Shaping an antibody against a Veillonella nucleotidyl transferase domain

The target is a polymerase nucleotidyl transferase domain-containing protein from Veillonella: MDLLKKYKNNHIIEKLIENIFLYSRFNNVYLFGSILSNVKINISDIDMLLIYDLFTNDIVHSVDNIKAKLKDITGHEIHLTVLSISELNELRFLEKLNSKYLKIK

The starting design is an antibody Fv: VH: QVQLVQSGAEVKKPGASVKVSCRASGYSFTIKNTSWVRQAPGQGLEWMGWISAYNGGTDYSQKLQGRVTMTTDTSTNTVYMELRTLQSDDTAVYYCARVLAASTPSPFDVGLDVWGQGTTVTVSS VL: DVVMTQSPLSLPVTLGQPASISCRSSQSLVLPSGNTYLNWFQQGPGQSPRRLIYKASNRVSGVPDRFSGSGSGTDFTLKISRVEAEDVGVYYCMQVLETPWTFGGGTKVEIK

Predicted structure:
């Protein structure tokens, strides 16, 4: 909780964390992009990274539900990057974010 | 350079079994399911099911349940589809295809993005 | 199972003219976020299927811009703005919302 206070949008981040039950189908969830700014800015999108290990059609429904529910909860568009664990490593996605991410699951 | 290369044509008698192989290259085999789709002569496409190379989990079309078995060999990046108790209406081209479920690039994309060349299986008495 | 119905079954087209293919699903393919889970494929003579469109309207990289997809809910359309000789083949829609994944019956495009 106190670690989140460095972010100017920390009350939005707290809402995302409070709704962790939405992410039950994913092994890991990260925030990145402008929501992590230490300067107040008007954000249009919330950038999230969702990581799964086994694809089933439940993943399709879960991605959709997360996007719809979090838009209602936050009032912002949700931009979801969805990768398998192996794709995350192959693309080196977290490395390319250069530590500018927050793991929330 | 992503490729799926399938085994050669097969001619079988009714009641026999066939096992078709599909070798993957150019991607991490364990990260994506492999689906099988068949096409009878002059007919449309029929989804048969998929297998996960991650844990061997399967989801088969109910029409084929009990006759189809899919397996993987991660040491050779190969998926196998075995169809048992063949009948003449099992004559078809059998395709393997990679299941895609990712949003890189955006937006979230789900489908069959890479297909093998097909394997003709002919069932005749 | 989700039933996918295509029309027409056969579509003779003059080179350079537009073509339009219809696909209908027995249930909505749109989820609450507004995303639609429909793919389009082309299968040239003697060839494997090739994916053209995902999410009803998004062109796969490398697919010519003369191909476009539209529609929502249960009614979908694939259009070819100017048919070229290489566009000959059978076109299939496929839903990816629920297993079993199901295809339309196909639409054969041929040059007249």
């Amino acid at each position: 909780m106190d670690l989140l206070k460095k972010y100017k949008n920390n009350h939005i981040i707290e809402k995302l964390i409070e709704n962790i039950f939405l992410y039950s189908r994913f092994n890991n969830v990260y925030l990145f992009g402008s929501i992590l700014s230490n300067v107040k800015i008007n954000i249009s999108d919330i950038d999230m990274l969702l990581i799964y290990d086994l694809f089933t059609n439940d993943i399709v429904h879960s991605v959709d539900n997360i996007k719809a529910k979090l838009k209602d909860i936050t009032g912002h568009e949700i931009h979801l990057t969805v990768l398998s664990i192996s794709e995350l490593n192959e693309l080196r996605f977290l490395e390319k974010l250069n530590s500018k991410y927050l793991k929330i699951k | 350079q992503v490729q799926l290369v399938q085994s050669g044509a097969e001619v079988k008698k009714p009641g026999a079994s066939v096992k078709v192989s599909c070798r993957a290259s150019g991607y991490s085999f364990t990260i994506k399911n492999t689906s099988w789709v068949r096409q009878a002569p002059g007919q449309g496409l029929e989804w048969m099911g998929w297998i996960s190379a991650y844990n061997g989990g399967t989801d088969y079309s109910q029409k084929l349940q009990g006759r189809v078995t899919m397996t993987t060999d991660t040491s050779t990046n190969t998926v196998y589809m075995e169809l048992r108790t063949l009948q003449s209406d099992d004559t078809a081209v059998y395709y393997c295809a990679r299941v895609l479920a990712a949003s890189t690039p955006s937006p979230f994309d789900v489908g069959l993005d890479v297909w093998g060349q097909g394997t003709t299986v002919t069932v005749s008495s | 199972d989700v039933v996918m119905t295509q029309s027409p079954l056969s579509l003779p087209v003059t080179l350079g003219q537009p073509a339009s293919i219809s696909c209908r699903s027995s249930q909505s393919l749109v989820l609450p976020s507004g995303n639609t889970y429909l793919n389009w494929f082309q299968q040239g003579p003697g060839q494997s299927p090739r994916r053209l469109i995902y999410k009803a309207s998004n062109r796969v990289s490398g697919v010519p811009d003369r191909f476009s997809g539209s529609g929502s809910g249960t009614d979908f359309t694939l259009k070819i703005s100017r048919v070229e000789a290489e566009d000959v083949g059978v076109y299939y829609c496929m839903q990816v919302l629920e297993t079993p994944w199901t295809f339309g019956g196909g639409t054969k495009v041929e040059i007249k």

Binder residues carry H: for the heavy chain or L: for the light, and unprefixed residues belong to the target. Numbering runs sequentially along each chain. All structures and changes in binding here are computed, and none has been confirmed by experiment.

At the start, H:Trp50, H:Val99, H:Ala101 and L:Trp101 surround Phe55, on a target loop. CDR-H3 runs along the strand bearing Leu80 and Val82, while the light chain meets the helix carrying Asn57, Val60, His61 and Asp64. CDR-H1 reaches a second helix, where H:Lys32 forms a salt bridge with Glu87. Each candidate is made from the baseline, the best design so far, and compared with it.

1. With H:S103F and H:F108W in CDR-H3, does the antibody hold the target as well as before? Yes, and it is predicted to hold even better. H:Ser103 hydrogen-bonded to the Leu80 backbone and touched Thr81. Phenylalanine gives those up, keeps the backbone pairing with Val82, and packs against Phe55, Val60, Val63 and Val82. H:Phe108 covered those three valines, whereas tryptophan spans Val63, Lys67 and Leu80. Nearby, H:Pro105 meets His79 and L:Tyr37 bonds to Asp64. Two rings probably cover this greasy patch more fully than one. The pair enters the baseline.

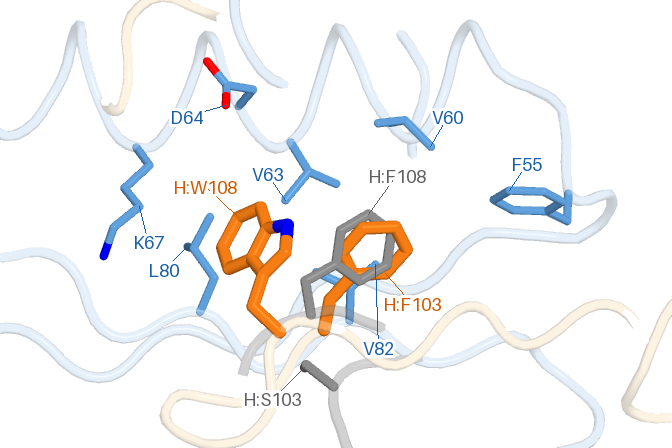
H:S103F and H:F108W near Phe55, Val60, Val63, Lys67, Leu80 and Val82, with old side chains gray, new ones orange and target residues blue. Only one of the repeated predictions is pictured each time, with dashes for its possible hydrogen bonds; some don't hold up in repeat predictions, and the text doesn't count them.

2. True or false: L:L31N in CDR-L1 would cost some binding. True, and the predicted loss is large. Leucine rested against His61 and Asp64. Asparagine hydrogen-bonds to Asp64 but leaves His61. L:Asn35 also gains a bond to Asp64, while the L:Ser33 backbone loses one. The new polar contacts apparently cannot replace leucine's nonpolar cover on the helix.

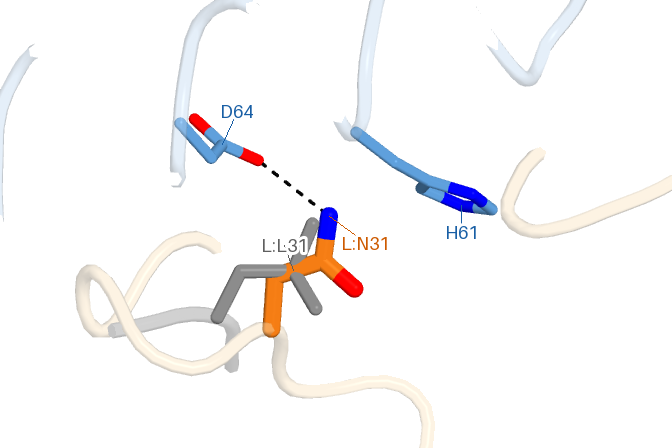
L:L31N beside His61 and Asp64.

3. If the baseline acquires H:I31L and H:N33Q in CDR-H1, plus L:P32S in CDR-L1, which way does binding move? Downward, the prediction says. H:Leu31 touches Ser86, Glu87 and Glu90 just as isoleucine did. H:Gln33 packs on Phe55, which asparagine only grazed, and L:Ser32 adds a backbone hydrogen bond to Asp64. These contacts do not explain the decline.

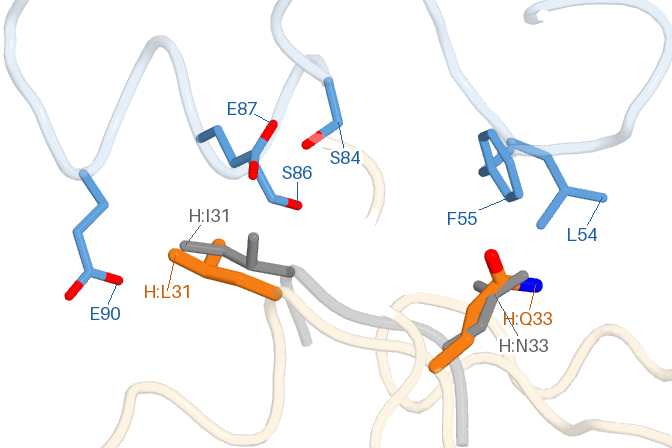
H:I31L and H:N33Q with Phe55, Ser86, Glu87 and Glu90.

4. Does a candidate with H:V99E, H:F103G and L:Y37F keep its grip? No, its predicted hold is far weaker. Glycine empties the space among Phe55 and the valines, and H:Trp108 slips off Lys67 and Leu80. L:Phe37 still meets Val60 but has no hydroxyl for Asp64. H:Glu99 puts a charge against the Phe55 ring, where valine sat. Any of the three could contribute.

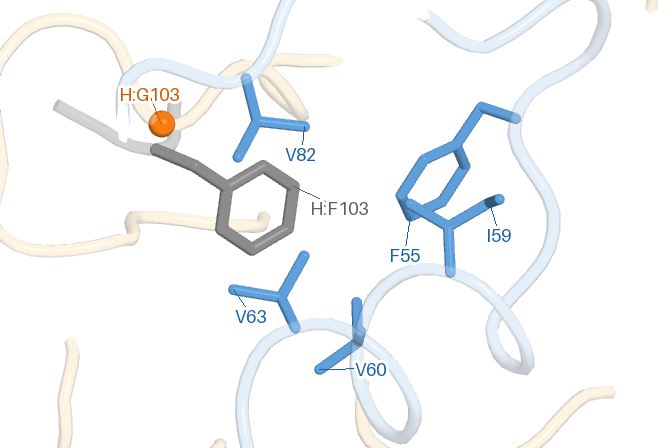
H:F103G among Phe55, Val60, Val63 and Val82.

5. Is it true that H:T30H in CDR-H1 and H:A101N in CDR-H3 would weaken binding? Yes, binding is predicted to fall. Threonine only brushed Ser86, and histidine bonds to Glu90, but H:Ile31 loses its contact with that glutamate. H:Asn101 stays against Phe55, like alanine, and adds a bond to Tyr52. Polar groups must shed water to form such bonds, which may cancel their benefit.

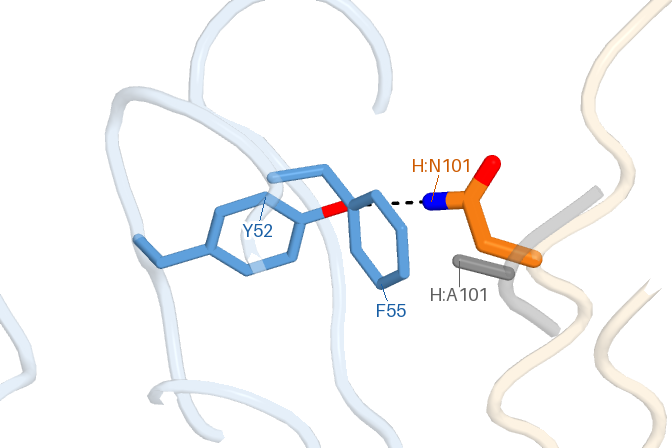
H:A101N next to Tyr52 and Phe55.

6. Suppose the baseline takes H:F103L, L:L31Q and L:E98Q: where does binding go? Sharply down, by prediction. H:Leu103 keeps Val60 and Val82 but misses Phe55 and Val63, and H:Trp108 again leaves Lys67 and Leu80. L:Gln31 abandons His61, as asparagine did in candidate 2. Position 98 in CDR-L3 stays on the fringe of Asn57 and His61. Lost packing in two places is the likely cause, so the smaller side chain at H:103 cannot be judged alone.

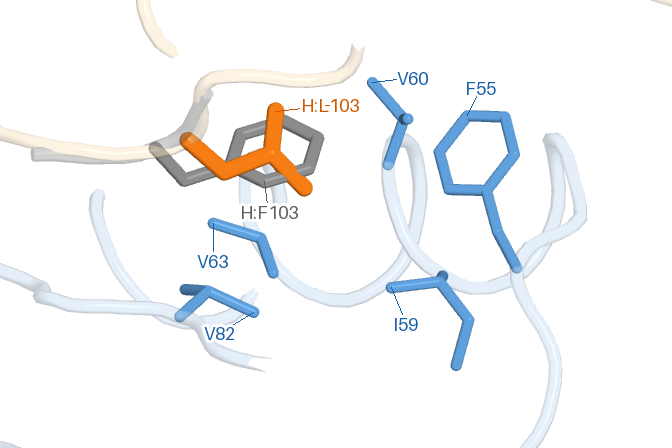
H:F103L facing Phe55, Val60, Val63 and Val82.

7. Does the H:F29I candidate hold on as well as the baseline? Yes, and better still in the model. Neither residue at this CDR-H1 position makes steady contact with the target, and the only contact that changes is L:Ser33 leaving Lys67. The interface offers no explanation, though isoleucine might alter how the loop is supported from within. H:F29I is carried forward.

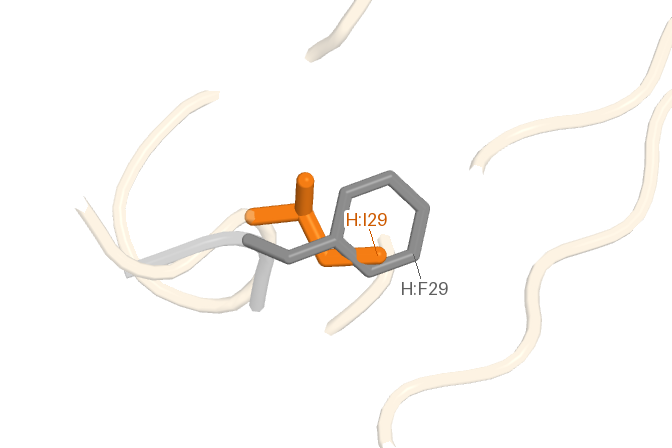
H:F29I, with no target residue close enough to be drawn.

8. True or false: L:T99D in CDR-L3 would give up some binding. True, according to the prediction. Threonine and aspartate both barely reach Asn57, and the differences appear elsewhere. H:Asn33 loses its packing and backbone hydrogen bond at Phe55, and H:Tyr54 shifts from Asp53 to Ser86. H:Phe103 pairs with the Val82 backbone and L:Ser33 returns to Lys67, evidently without compensating. The new charge may unsettle the fit around Phe55 indirectly.

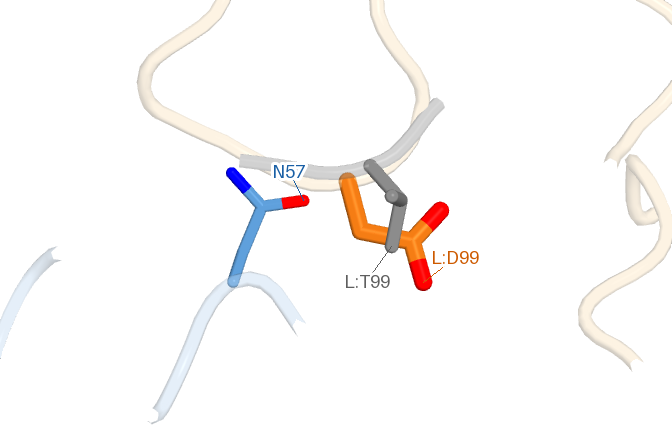
L:T99D near Asn57.

9. Were the baseline to gain H:I31L alone, which way would binding move? Probably nowhere, as the prediction stays about level. Both side chains lie against Ser86, Glu87 and Glu90, so this spot seems indifferent to where the chain branches. The baseline keeps isoleucine.

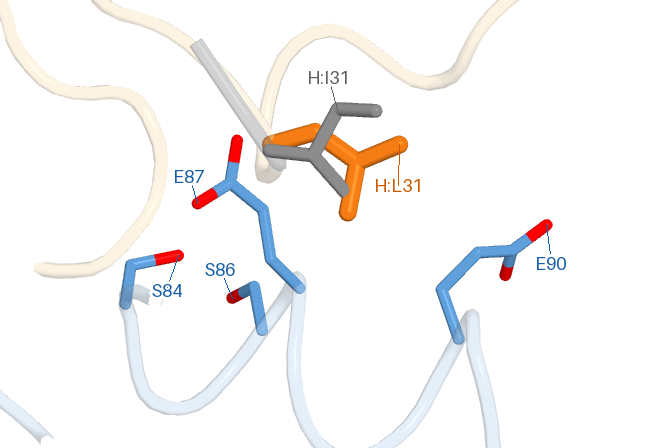
H:I31L against Ser86, Glu87 and Glu90.

10. With H:K32R, H:F103Q and L:V96T, is the target held as firmly as before? No, the computed hold is much poorer. Arginine preserves the salt bridge to Glu87, and threonine preserves the backbone bond to Asn57. H:Gln103, however, packs only on Val82, giving up Phe55, Val60 and Val63, while H:Trp108 trades Lys67 and Leu80 for Val82. A polar amide in this hydrophobic patch is the main suspect, though it is not tested alone.

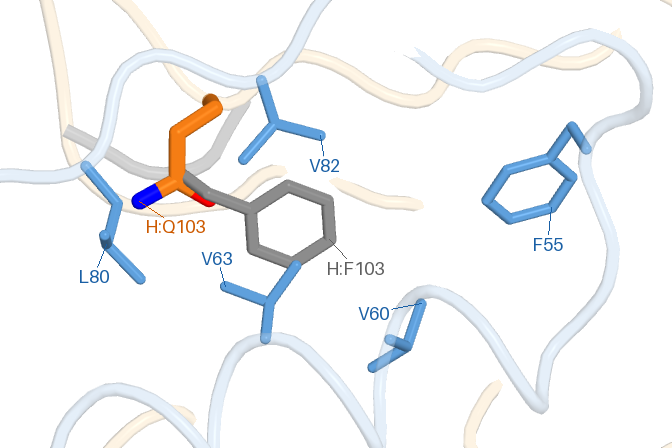
H:F103Q with Phe55, Val60, Val63, Leu80 and Val82.

11. Would L:P32S by itself cost the antibody any binding? No, predicted binding is about the same. Proline skimmed Asp64 and Ala68. Serine has the backbone NH that proline lacks and makes a backbone bond to Asp64, perhaps at the price of a looser loop. Proline stays. Two of the changes in candidate 3 now look neutral singly, leaving H:N33Q or the combination under suspicion, although the baseline has since changed.

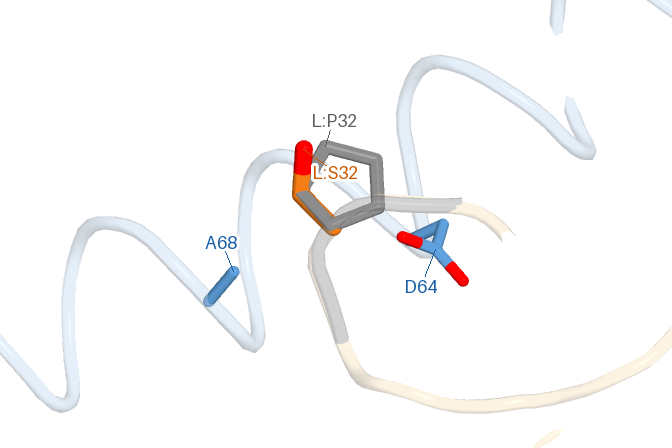
L:P32S beside Asp64 and Ala68.

12. If H:K32R, H:N33Q and H:P107I arrive together, which direction does binding take? Upward, the model suggests. H:Arg32 keeps the Glu87 salt bridge, H:Gln33 packs and bonds at Phe55 as asparagine did, and position 107 in CDR-H3 has no steady target contact either way. The gains lie elsewhere: H:Phe103 pairs with the Val82 backbone, L:Glu98 bonds to His61, and L:Trp101 packs on Phe55. The loops may settle better, but no single change can take the credit. Glutamine at H:33 is evidently acceptable in this setting, and all three join the baseline.

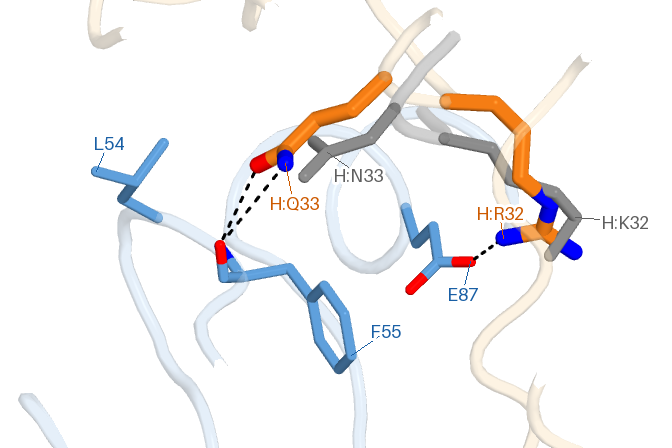
H:N33Q and H:K32R with Leu54, Phe55 and Glu87.

13. Does the grip survive H:Y54V, H:T104I and L:Y37M intact? No, it is predicted to weaken. In CDR-H2, tyrosine lay against Ile85, whereas valine barely reaches Asp53 and Ser86. L:Met37 keeps Val60 but loses the bond to Asp64, and position 104 stays marginal to Leu80 and Thr81. H:Phe103 and H:Trp108 pick up Phe55 and Val60 respectively, but both leave Val63, and the tryptophan also leaves Lys67. Losing either tyrosine could matter.

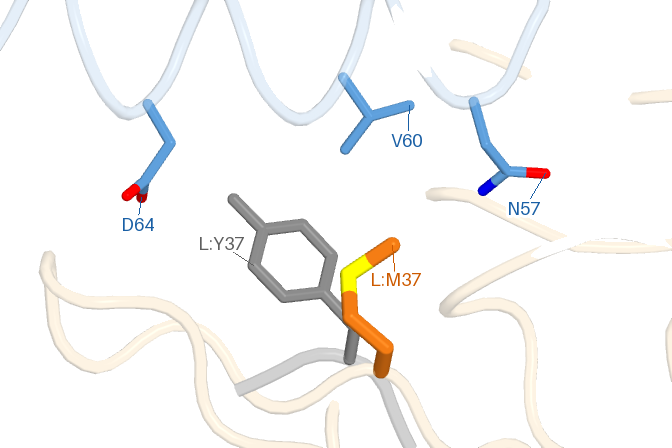
L:Y37M near Asn57, Val60 and Asp64.

14. True or false: H:T30I would sacrifice some binding. False, since binding is expected to stay roughly unchanged. Both residues bond to Ser86 through their backbone, a contact that does not need threonine's hydroxyl. The baseline retains threonine.

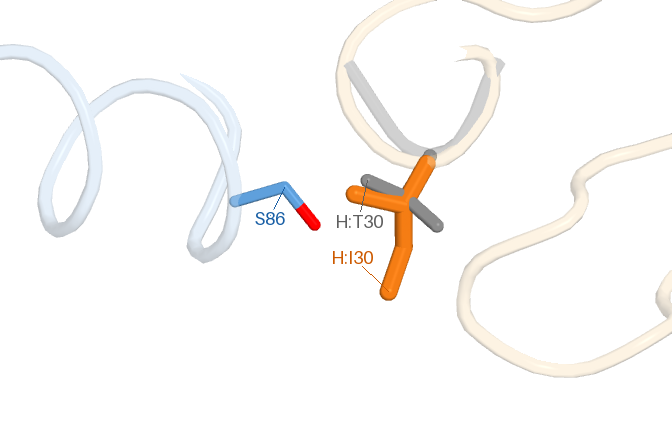
H:T30I next to Ser86.

15. Imagine the baseline with H:W50F in CDR-H2 and H:P105M in CDR-H3: which way does binding go? Most likely down, as modelled. Phenylalanine still packs on Phe55 and methionine on His79, so the contact partners do not account for it. A smaller ring may cover Phe55 less well, or the loop may miss proline's rigidity.

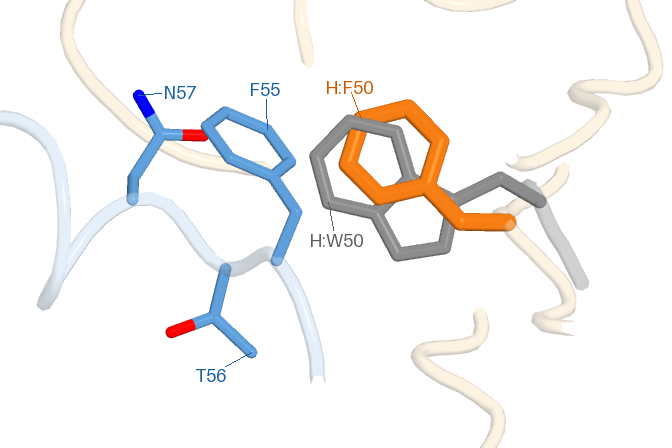
H:W50F beside Phe55, Thr56 and Asn57.

16. Does a candidate carrying H:P105N and L:E98R hold on as well as the baseline? No, the prediction is a weaker hold. Asparagine keeps proline's contact with His79 and adds a hydrogen bond to it. Arginine reverses the charge at L:98 and loses glutamate's bond to His61. That loss, or a more flexible CDR-H3, could outweigh the new bond.

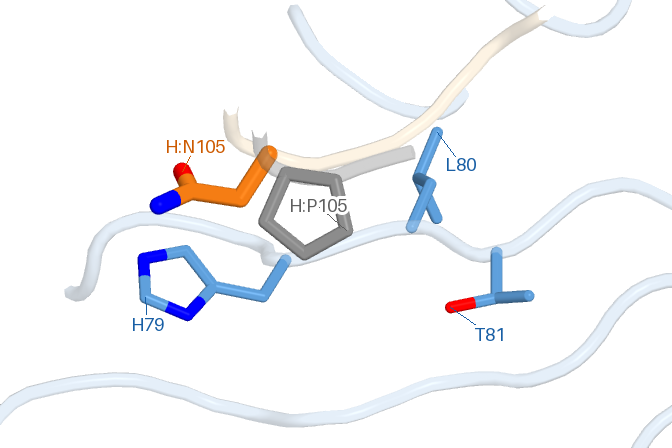
H:P105N with His79, Leu80 and Thr81.

The best design is candidate 12, predicted to bind far better than the start and with a confidently modelled interface. It carries H:F29I, H:K32R, H:N33Q, H:S103F, H:P107I and H:F108W, with the light chain unchanged.

Its sequence is: VH: QVQLVQSGAEVKKPGASVKVSCRASGYSITIRQTSWVRQAPGQGLEWMGWISAYNGGTDYSQKLQGRVTMTTDTSTNTVYMELRTLQSDDTAVYYCARVLAAFTPSIWDVGLDVWGQGTTVTVSS VL: DVVMTQSPLSLPVTLGQPASISCRSSQSLVLPSGNTYLNWFQQGPGQSPRRLIYKASNRVSGVPDRFSGSGSGTDFTLKISRVEAEDVGVYYCMQVLETPWTFGGGTKVEIK

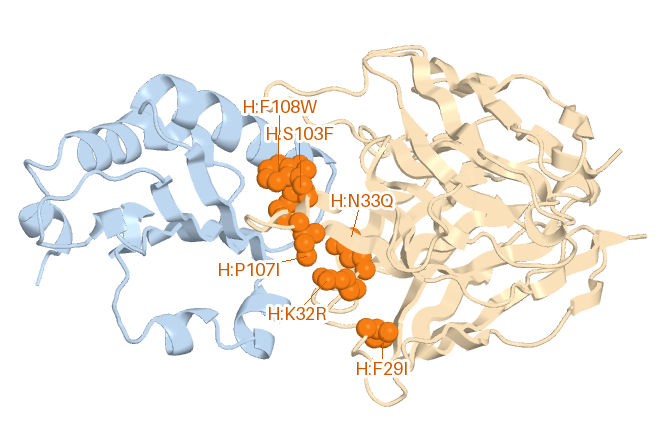
The whole final complex, with the target pale blue, the binder pale orange and side chains that differ from the start as orange spheres.

Against this target, the predictions favor large aromatic side chains at H:103 and H:108, covering Val60, Val63, Leu80 and Val82. Phe55 appears best left among nonpolar neighbors, including H:Trp50, H:Val99, H:Ala101 and L:Trp101. Along the adjoining helix, they favor leucine at L:31 against His61, tyrosine at L:37 to meet both Val60 and Asp64, and glutamate at L:98 for His61. Lysine or arginine at H:32 pairs with Glu87. Leucine at H:31, isoleucine at H:30 and serine at L:32 are each tolerated, and positions off the interface, such as H:29, can still matter.

The predictions argue against a smaller or polar residue at H:103, a polar one at L:31, and aspartate at L:99. Candidates that replace H:Pro105 or L:Tyr37 also fare worse, though these, like the H:103 replacements, always come with other changes. Above all, the models discourage giving up nonpolar packing to gain a hydrogen bond.